# How an antibody Fv reads a helical, acid-lined face of a DUF3168 protein

The surface covered here is made of helices and the loops that join them. It has small residues at its center, several acidic side chains around them, and one exposed greasy spot. It belongs to a DUF3168 domain-containing protein from Methanosarcinaceae, and the binder is an antibody Fv, a VH paired with a VL. Structures and binding effects alike are computed, not measured, and may be mistaken.

Target sequence: MTSVHGALRNLLLQDSSVADLISDRIYPLRLPLDCQMPAISIHKISNPIDHVTGFATPRYQFSCWSGTYAQVQQLSDAVIECLNRYKGVADGNPIKQIAYLDSHDAIEDGSGIFHIPIDFKIIHMR

Starting binder, VH and VL: VH: DVQLQESGPSLVKPSQTLSLTCSVTGDSITRRAWSWIRKFPGNRLEYMGFVFSSGKTEYNPSLKSRISITRDTSKNQYYLDLNSVTTEDTATYYCANAGAYYWGQGTLVTVSA VL: DIVLTQSPATLSVTPGNSVSLSCRASQSVRNYVHWYQQKSHESPRLLIKYSSTLQSGIPSRFSGSGSGTDFTLSINSVETEDFGMYFCQQGNQFPYTFGGGTKLEIK

Modelled complex:
Amino acid sequence: MTSVHGALRNLLLQDSSVADLISDRIYPLRLPLDCQMPAISIHKISNPIDHVTGFATPRYQFSCWSGTYAQVQQLSDAVIECLNRYKGVADGNPIKQIAYLDSHDAIEDGSGIFHIPIDFKIIHMR
Amino acid sequence: DVQLQESGPSLVKPSQTLSLTCSVTGDSITRRAWSWIRKFPGNRLEYMGFVFSSGKTEYNPSLKSRISITRDTSKNQYYLDLNSVTTEDTATYYCANAGAYYWGQGTLVTVSA
Amino acid sequence: DIVLTQSPATLSVTPGNSVSLSCRASQSVRNYVHWYQQKSHESPRLLIKYSSTLQSGIPSRFSGSGSGTDFTLSINSVETEDFGMYFCQQGNQFPYTFGGGTKLEIK
């Protein structure tokens, strides 16, 4: 979708601990039908833009999914380690900071799949 | 209890293709990313590349276009092909998961005329 | 590529003494350094992930520290089974790279 979304996906794929758990199972918005676990879905919750300065601070949610609680916690920890306080240029996108905001445990009703949504604020100059 | 076992020839002639197989038990190869790592004489280790569950690959630039990592999900195996080998490719070749927690026993491949 | 420089190349120690092995990265790798032990004719064995996280089944005399560019593997009271090669590896940026190794040998 956005160049920021692709950059965030690639940061996760280049992290060996994340890639070892999910391989490249990172999807926009929701997981495919019959998706192998564990996996990550990513969506933008909001994108406030300062029209005077021109920078954006979108809030993204990285949802970690697994059939076991232990594995979903391992995955969520790896995602936080990968992204929190990141500064740099990701896929040509200058990112000033990625800041962890919040996370919580959840179980999807009916399926028994464990879910940990993790919220980050992405501060970037565009 | 993921277990990996390398197989293939121990002797390859220069300019030929080095071909190795990794057989995986205890996990489906579609659940993880899987890698090849080699150790040269003199104890230098090189991470050669890995293959994602989608079949997409990441290769060490030092191997340029000589390397190919493929898999056969029906056999739960993945493969290394290294083209145009020279004596400098003599090494012990290991299969491993991408995070390198699980390693095969390694197989020495000698490149010699 | 990120270069990892291990020192010393060889470390001779009397069993019962403590040692520290150094790994220096050419640029920051955050805490994404992993330590491996390899004995003769064996595969590498993961000891420490993320600079300081001791792996299951590894004796508590092993510990790791550091972040950014400077990392240390420490072995408190070396035992005879600890002799062999030790490698650091960075997992921060592909291609993942290994240090040249430190040989730990009996004095």
């Amino acid at each position: 979708m956005t160049s920021v979304h692709g950059a965030l996906r690639n940061l996760l794929l280049q992290d060996s601990s994340v890639a070892d758990l999910i391989s490249d199972r990172i999807y926009p918005l929701r997981l495919p039908l019959d998706c192998q676990m564990p996996a990550i879905s990513i969506h933008k919750i909001s994108n406030p833009i300062d029209h005077v300065t021109g920078f954006a601070t979108p809030r993204y949610q990285f949802s970690c999914w697994s059939g076991t609680y232990a594995q979903v916690q391992q995955l969520s920890d790896a995602v936080i380690e990968c992204l929190n306080r990141y500064k740099g240029v990701a896929d040509g996108n200058p990112i000033k900071q990625i800041a962890y905001l919040d996370s919580h445990d959840a179980i999807e009703d009916g399926s028994g799949i464990f879910h940990i949504p993790i919220d980050f604020k992405i501060i970037h100059m565009r | 209890d993921v277990q990996l076992q390398e197989s293939g020839p121990s002797l390859v002639k220069p300019s030929q293709t080095l071909s190795l197989t990794c057989s995986v038990t205890g996990d489906s190869i579609t659940r993880r990313a899987w890698s090849w790592i080699r150790k040269f004489p003199g104890n230098r280790l090189e991470y050669m590349g890995f293959v994602f569950s989608s079949g997409k690959t990441e290769y060490n630039p030092s191997l340029k276009s000589r390397i190919s990592i493929t898999r056969d999900t029906s056999k739960n195996q993945y493969y290394l092909d290294l083209n145009s080998v020279t004596t400098e490719d003599t090494a012990t070749y290991y299969c491993a998961n991408a995070g390198a927690y699980y390693w095969g026993q390694g197989t020495l491949v000698t490149v010699s005329a | 590529d990120i270069v990892l420089t291990q020192s010393p190349a060889t470390l001779s120690v009397t069993p019962g003494n403590s040692v520290s092995l150094s790994c220096r990265a050419s640029q920051s790798v955050r805490n994404y350094v992993h330590w491996y032990q390899q004995k003769s004719h064996e595969s590498p064995r993961l000891l420490i992930k993320y600079s300081s996280t001791l792996q299951s089944g590894i004796p508590s005399r092993f510990s790791g520290s550091g972040s950014g560019t400077d990392f240390t593997l420490s072995i408190n009271s070396v035992e005879t089974e600890d002799f062999g090669m030790y490698f650091c590896q960075q997992g921060n940026q592909f291609p993942y790279t290994f240090g040249g190794g430190t040989k730990l040998e009996i004095k």

Residues are counted straight along each chain, not by an antibody numbering scheme. In the starting model, VH lies over target residues A19 to R25. Its R32 forms a salt bridge with target D20, and its S53 and S54 hydrogen-bond around target S23 and D24. VL covers target Q14 to S17 and reaches C82, largely through the tyrosines Y32, Y50 and Y96.

## VH A to Y at position 33, with VL G to A at position 91

VH A33, in CDR-H1, lies lightly against target A19, D20 and S23. VL G91, in CDR-L3, just grazes target Q14 and S16. Together the two substitutions are predicted to destabilize the complex strongly, so the starting design remains the current lead. The model settles on no reliable placement, so there are no new contacts to read. Added bulk at a close-fitting spot is a plausible cause, but the pair cannot be separated.

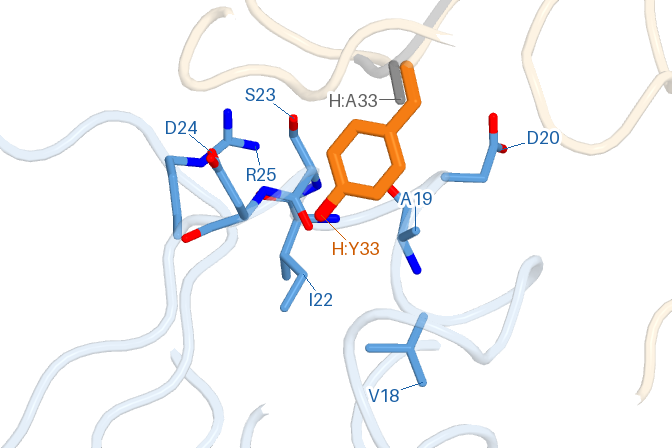
VH A to Y at position 33, laid onto the earlier design's pose, with the old side chain gray, the new one orange and target residues including A19, D20 and S23 blue. Throughout, dashed lines are the polar contacts of just the one model drawn; only those that persist from model to model count as bonds in the text.

## VH E to L at position 58

VH E58, in CDR-H2, makes no lasting contact with the target. Replacing it with leucine is predicted to stabilize the complex strongly, and L58 is carried forward. The new side chain rests against target Q14. VH A33 now packs on target A19, while the salt bridge from VH R32 to target D20 disappears. Probably a nonpolar side chain earns contact here where a charged one earned none.

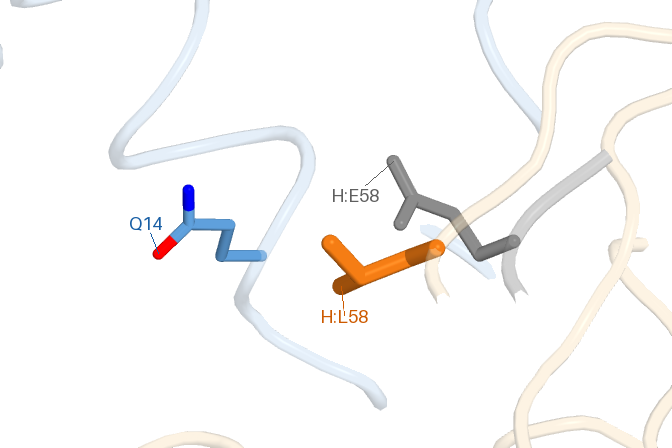
VH E to L at position 58, beside target Q14.

## VL Y to L at position 32

VL Y32, in CDR-L1, hydrogen-bonds to target D15 and to the backbone of target C82, and packs on target E81. With leucine in its place, the complex is predicted to be plainly destabilized, and the current lead stands. L32 only skims target D15 and S17, and VH L58 loses its contact with target Q14. The likely reason is that leucine's side chain cannot form the hydrogen bonds tyrosine made.

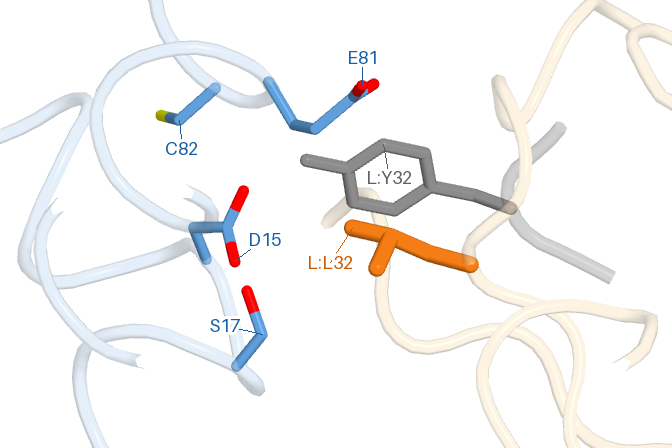
VL Y to L at position 32, near target D15, S17, E81 and C82.

## VH G to S at position 99

VH G99, in CDR-H3, has no side chain to offer, but its backbone hydrogen-bonds to target D20. The substitution to serine is predicted to stabilize the complex, a plain gain, and S99 joins L58 in the current lead. The backbone bond remains, the new side chain adds a hydrogen bond to target D20, and the residue packs on target S16. A small polar group next to an acid probably accounts for this.

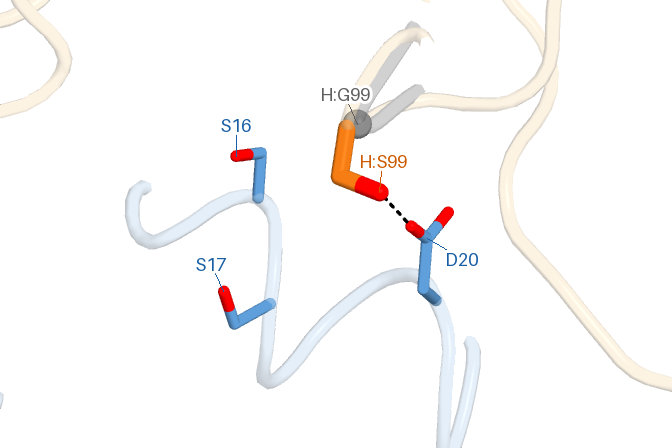
VH G to S at position 99, with target S16, S17 and D20.

## VL Y to F at position 96

VL Y96, in CDR-L3, hydrogen-bonds to the backbone of target Q14 and S16 and packs on S16. Phenylalanine removes only the hydroxyl. The stability of the complex is predicted to stay about the same, so the current lead is kept. F96 still packs on target S16 but has lost both hydrogen bonds, which suggests that they add little net stability here.

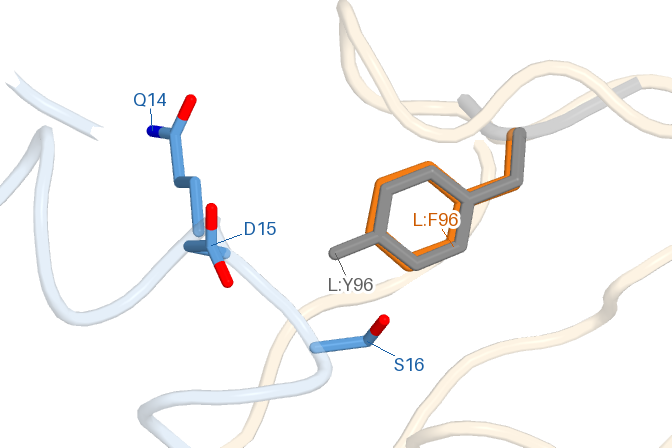
VL Y to F at position 96, beside target Q14, D15 and S16.

## VH A to V at position 33

In the current lead, VH A33 packs on target A19 and pairs with it backbone to backbone. Valine adds two methyl groups. This is predicted to destabilize the complex strongly, and alanine stays. V33 touches target A19 and S23, but the backbone pairing is gone, as are the hydrogen bonds from VH T30 and R31 to target R25 and Q36. Even modest extra bulk seems to push this loop away from its partners.

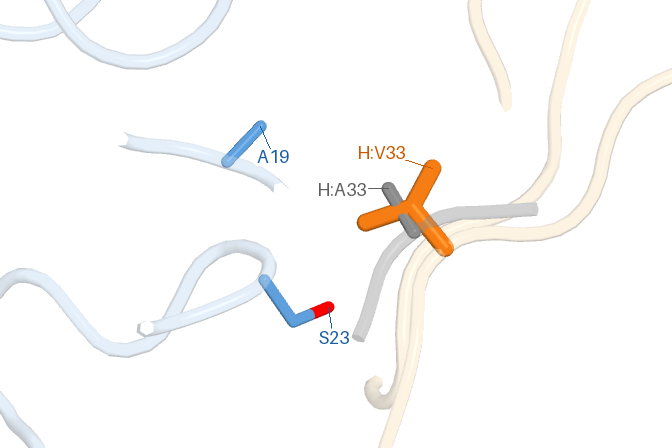
VH A to V at position 33, against target A19 and S23.

## VL N to R at position 31

VL N31, in CDR-L1, hydrogen-bonds to target E81. Arginine brings a longer, positively charged side chain. The substitution is predicted to leave the complex about as stable as before, and the current lead does not change. R31 forms a salt bridge with target E81. The charges match well, but the benefit may be offset by the cost of holding a flexible side chain still.

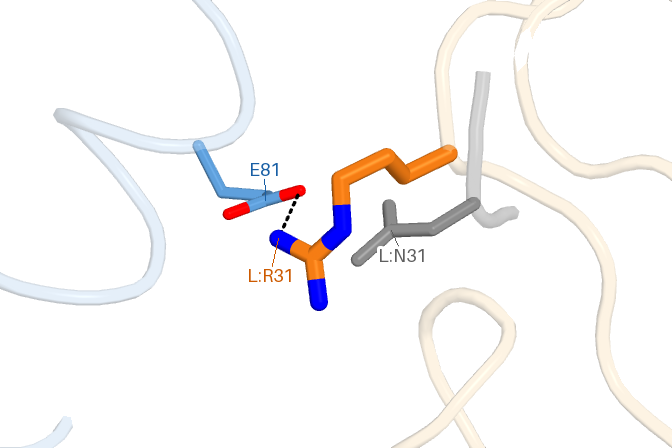
VL N to R at position 31, facing target E81.

## VH T to W at position 30

VH T30, in CDR-H1, hydrogen-bonds through its backbone to target R25 and through its side chain to target Q36. Tryptophan is predicted neither to stabilize nor to destabilize the complex noticeably, and threonine is retained. W30 keeps the backbone bond and packs on target R25 and Q36, but its side chain no longer hydrogen-bonds to Q36. Broad aromatic contact may simply make up for the lost polar one.

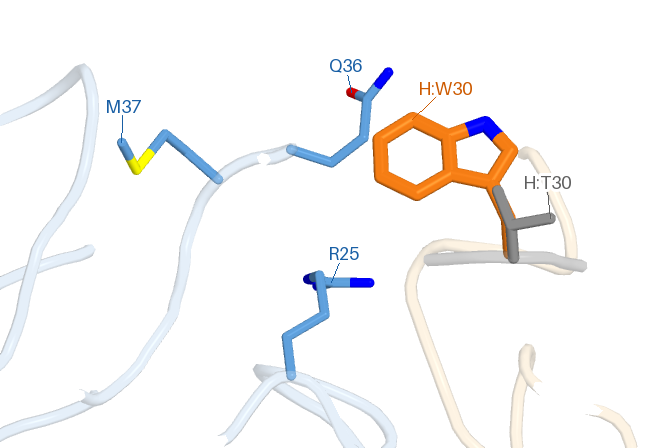
VH T to W at position 30, near target R25, Q36 and M37.

## VH S to R at position 99

VH S99 now hydrogen-bonds to target D20 through both backbone and side chain, and packs on target S16. Arginine would put a positive charge near that acid. The complex is nevertheless predicted to be plainly destabilized, and serine stays. R99 packs on target S16, S17 and D20 without hydrogen-bonding to D20, and VL K49 loses its hydrogen bond to target S17. The side chain is probably too large for this close contact.

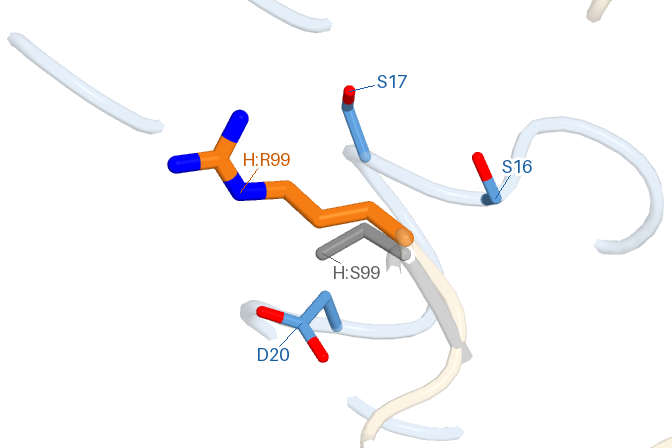
VH S to R at position 99, over target S16, S17 and D20.

## VL Y to G at position 32

VL Y32 hydrogen-bonds to target D15 and to the backbone of target E81 and C82, and it packs on E81. Glycine takes the whole side chain away. The prediction is strong destabilization of the complex, and the current lead holds. G32 makes no stable contact, and VH T30 also loses its bonds to target R25 and Q36. A salt bridge from VH R32 to target D20 appears, evidently without compensating.

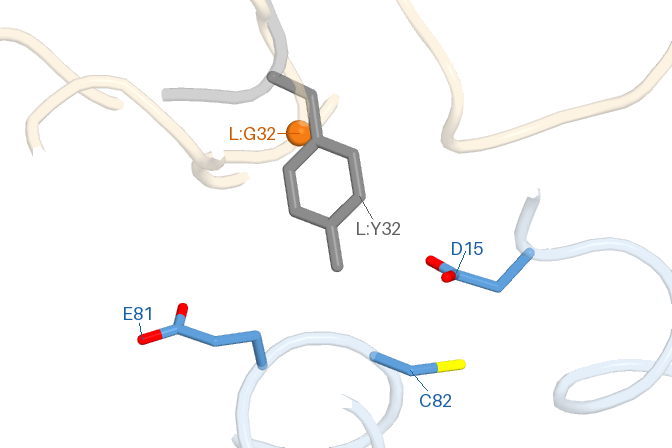
VL Y to G at position 32, near target D15, E81 and C82.

## VH F to N at position 52, with VL Y to K at position 50

VH F52, in CDR-H2, packs on target L13, S23 and D24. VL Y50, in CDR-L2, hydrogen-bonds to target S17. The double substitution is predicted to destabilize the complex strongly and is not kept. N52 loses target L13, and K50 trades S17 for packing on target E81. A smaller, polar residue facing leucine is a reasonable suspect, but this round cannot divide the blame.

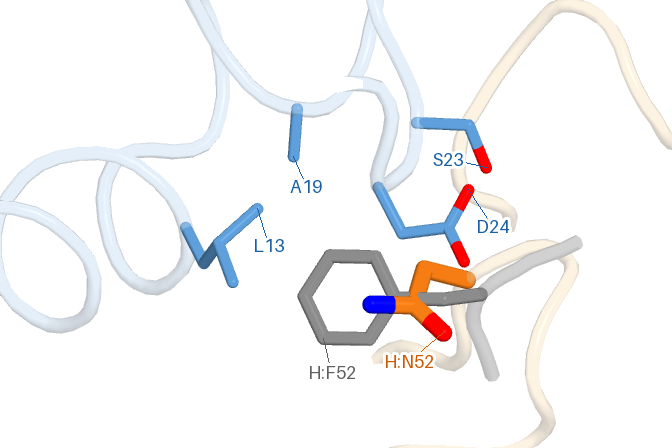
VH F to N at position 52, with target L13, A19, S23 and D24.

## VH S to M at position 54

VH S54, also in CDR-H2, hydrogen-bonds to target D24. Methionine is longer and nonpolar. It is predicted to destabilize the complex plainly, so serine remains. M54 packs on target D24 without a hydrogen bond, probably a poor exchange beside a charged acid.

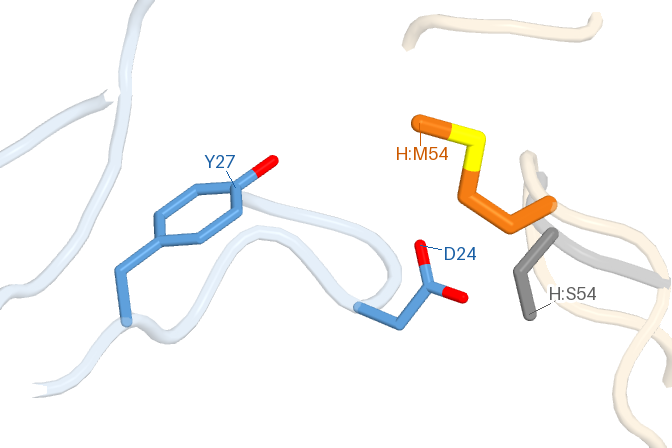
VH S to M at position 54, near target D24 and Y27.

## VH L to T at position 58

VH L58 packs on target Q14. Threonine is shorter and more polar, and the complex is predicted to be plainly destabilized by it, so leucine stays. T58 makes no steady contact with the target. It likely lacks the reach and greasy surface that leucine provides.

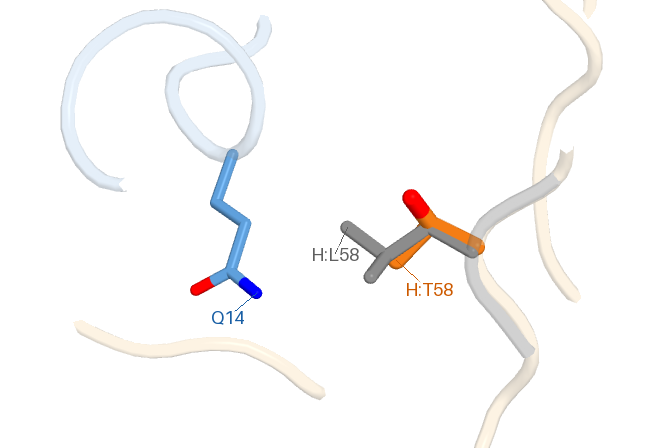
VH L to T at position 58, beside target Q14.

## VL Y to A at position 32, with VL Y to D at position 96

VL Y32 still holds target D15, E81 and C82, while VL Y96 hydrogen-bonds to the backbone of target Q14 and S16 and packs on S16. Both tyrosines are replaced at once. The pair is predicted to stabilize the complex plainly, and both substitutions enter the current lead. A32 touches nothing lastingly, and D96 hydrogen-bonds to target S16. On the VH side, R32 regains its salt bridge with target D20 and F50 packs on target S16. The contacts do not show which substitution helps, and neither was tried alone.

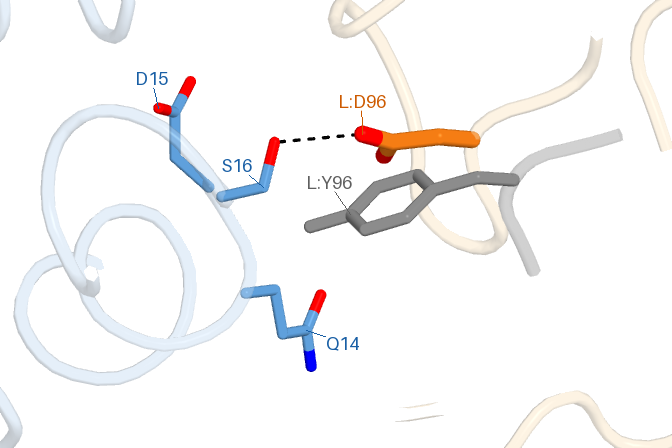
VL Y to D at position 96, near target Q14, D15 and S16.

## VH A to Q at position 98, with VL R to Q at position 30

VH A98, in CDR-H3, packs on target D20 and hydrogen-bonds to it through its backbone. VL R30, in CDR-L1, hydrogen-bonds to the backbone of target C82 and N84 and packs on R85 and Y86. The two glutamines together are predicted to destabilize the complex plainly, leaving the current lead in place. The binder also sits differently: Q98 now meets target Y69, D105 and A106, and Q30 meets D77 and E81. With the whole pose altered, neither position can be judged separately.

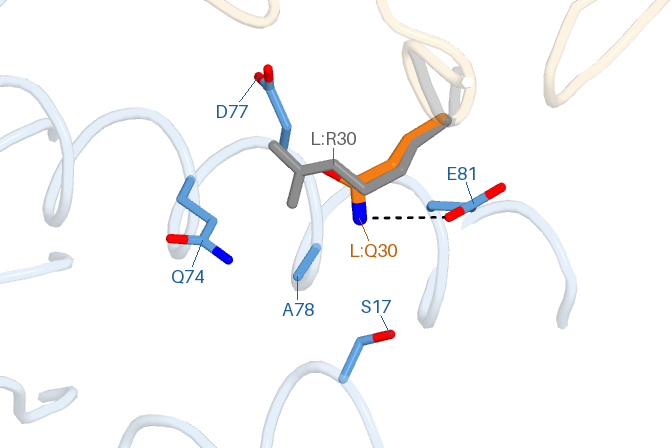
VL R to Q at position 30, the old binder laid onto the new pose, near target residues including D77 and E81.

## VH S to F at position 99, with VL G to L at position 91

VH S99 hydrogen-bonds to target D20 and packs on it, while VL G91 only brushes target D15. Two larger, nonpolar side chains replace them. Strong destabilization of the complex is predicted, and the current lead is unchanged. F99 packs on target S17 and D20 and keeps only a backbone hydrogen bond to D20, while L91 gains no firm contact. Crowding is the likely problem, though its source could be either residue.

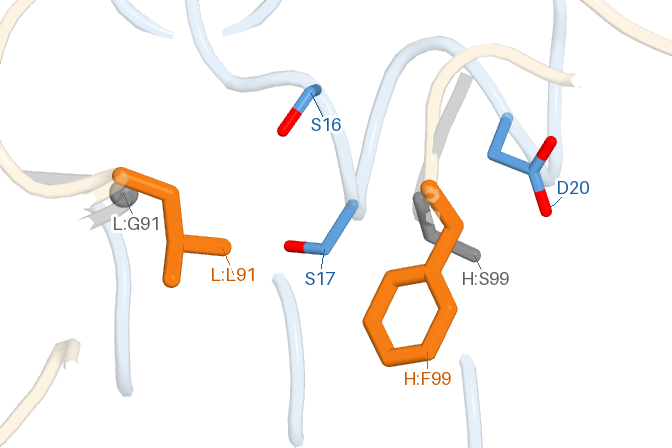
VH S to F at position 99 and VL G to L at position 91, near target S16, S17 and D20.

## The best design

The best design carries L58 and S99 in VH, and A32 and D96 in VL. It is predicted to be far more stable in complex with the target than the starting binder.

Best design, VH and VL: VH: DVQLQESGPSLVKPSQTLSLTCSVTGDSITRRAWSWIRKFPGNRLEYMGFVFSSGKTLYNPSLKSRISITRDTSKNQYYLDLNSVTTEDTATYYCANASAYYWGQGTLVTVSA VL: DIVLTQSPATLSVTPGNSVSLSCRASQSVRNAVHWYQQKSHESPRLLIKYSSTLQSGIPSRFSGSGSGTDFTLSINSVETEDFGMYFCQQGNQFPDTFGGGTKLEIK

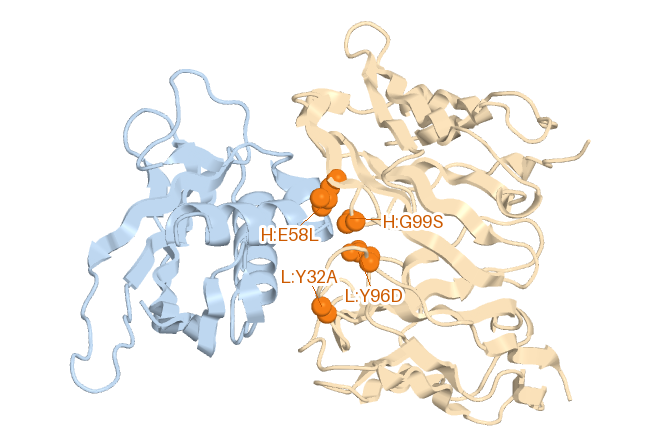
The whole final complex, target pale blue and binder pale orange, with the side chains that differ from the start shown as orange spheres.

## What this target wants from a binder

The predictions favor a VH that sits close over target A19 and D20. Position 33 should stay small: valine alone is strongly unfavorable, and tyrosine fares no better in a pair. Position 99 suits a small polar side chain beside D20. Serine is favored over glycine and arginine, and phenylalanine also loses, though alongside another change. Position 58 calls for a nonpolar side chain against Q14, with leucine favored over both glutamate and threonine.

Serine at VH 54 matches D24 better than methionine does. An aromatic residue at VH 52 probably helps by covering L13, though that rests on a paired substitution.

VL is harder to read. At position 32, leucine and glycine each hurt when tried alone, yet alanine is accepted together with aspartate at 96. That pairing is best treated as a unit. Some positions are tolerant: VH 30 takes threonine or tryptophan, and VL 31 takes asparagine or arginine, with little predicted difference.

What to avoid is bulk where the chains meet closely, and nonpolar groups that replace hydrogen bonds to acids. Nor is positive charge near an acid a sure gain: arginine brings none at VL 31 and a loss at VH 99.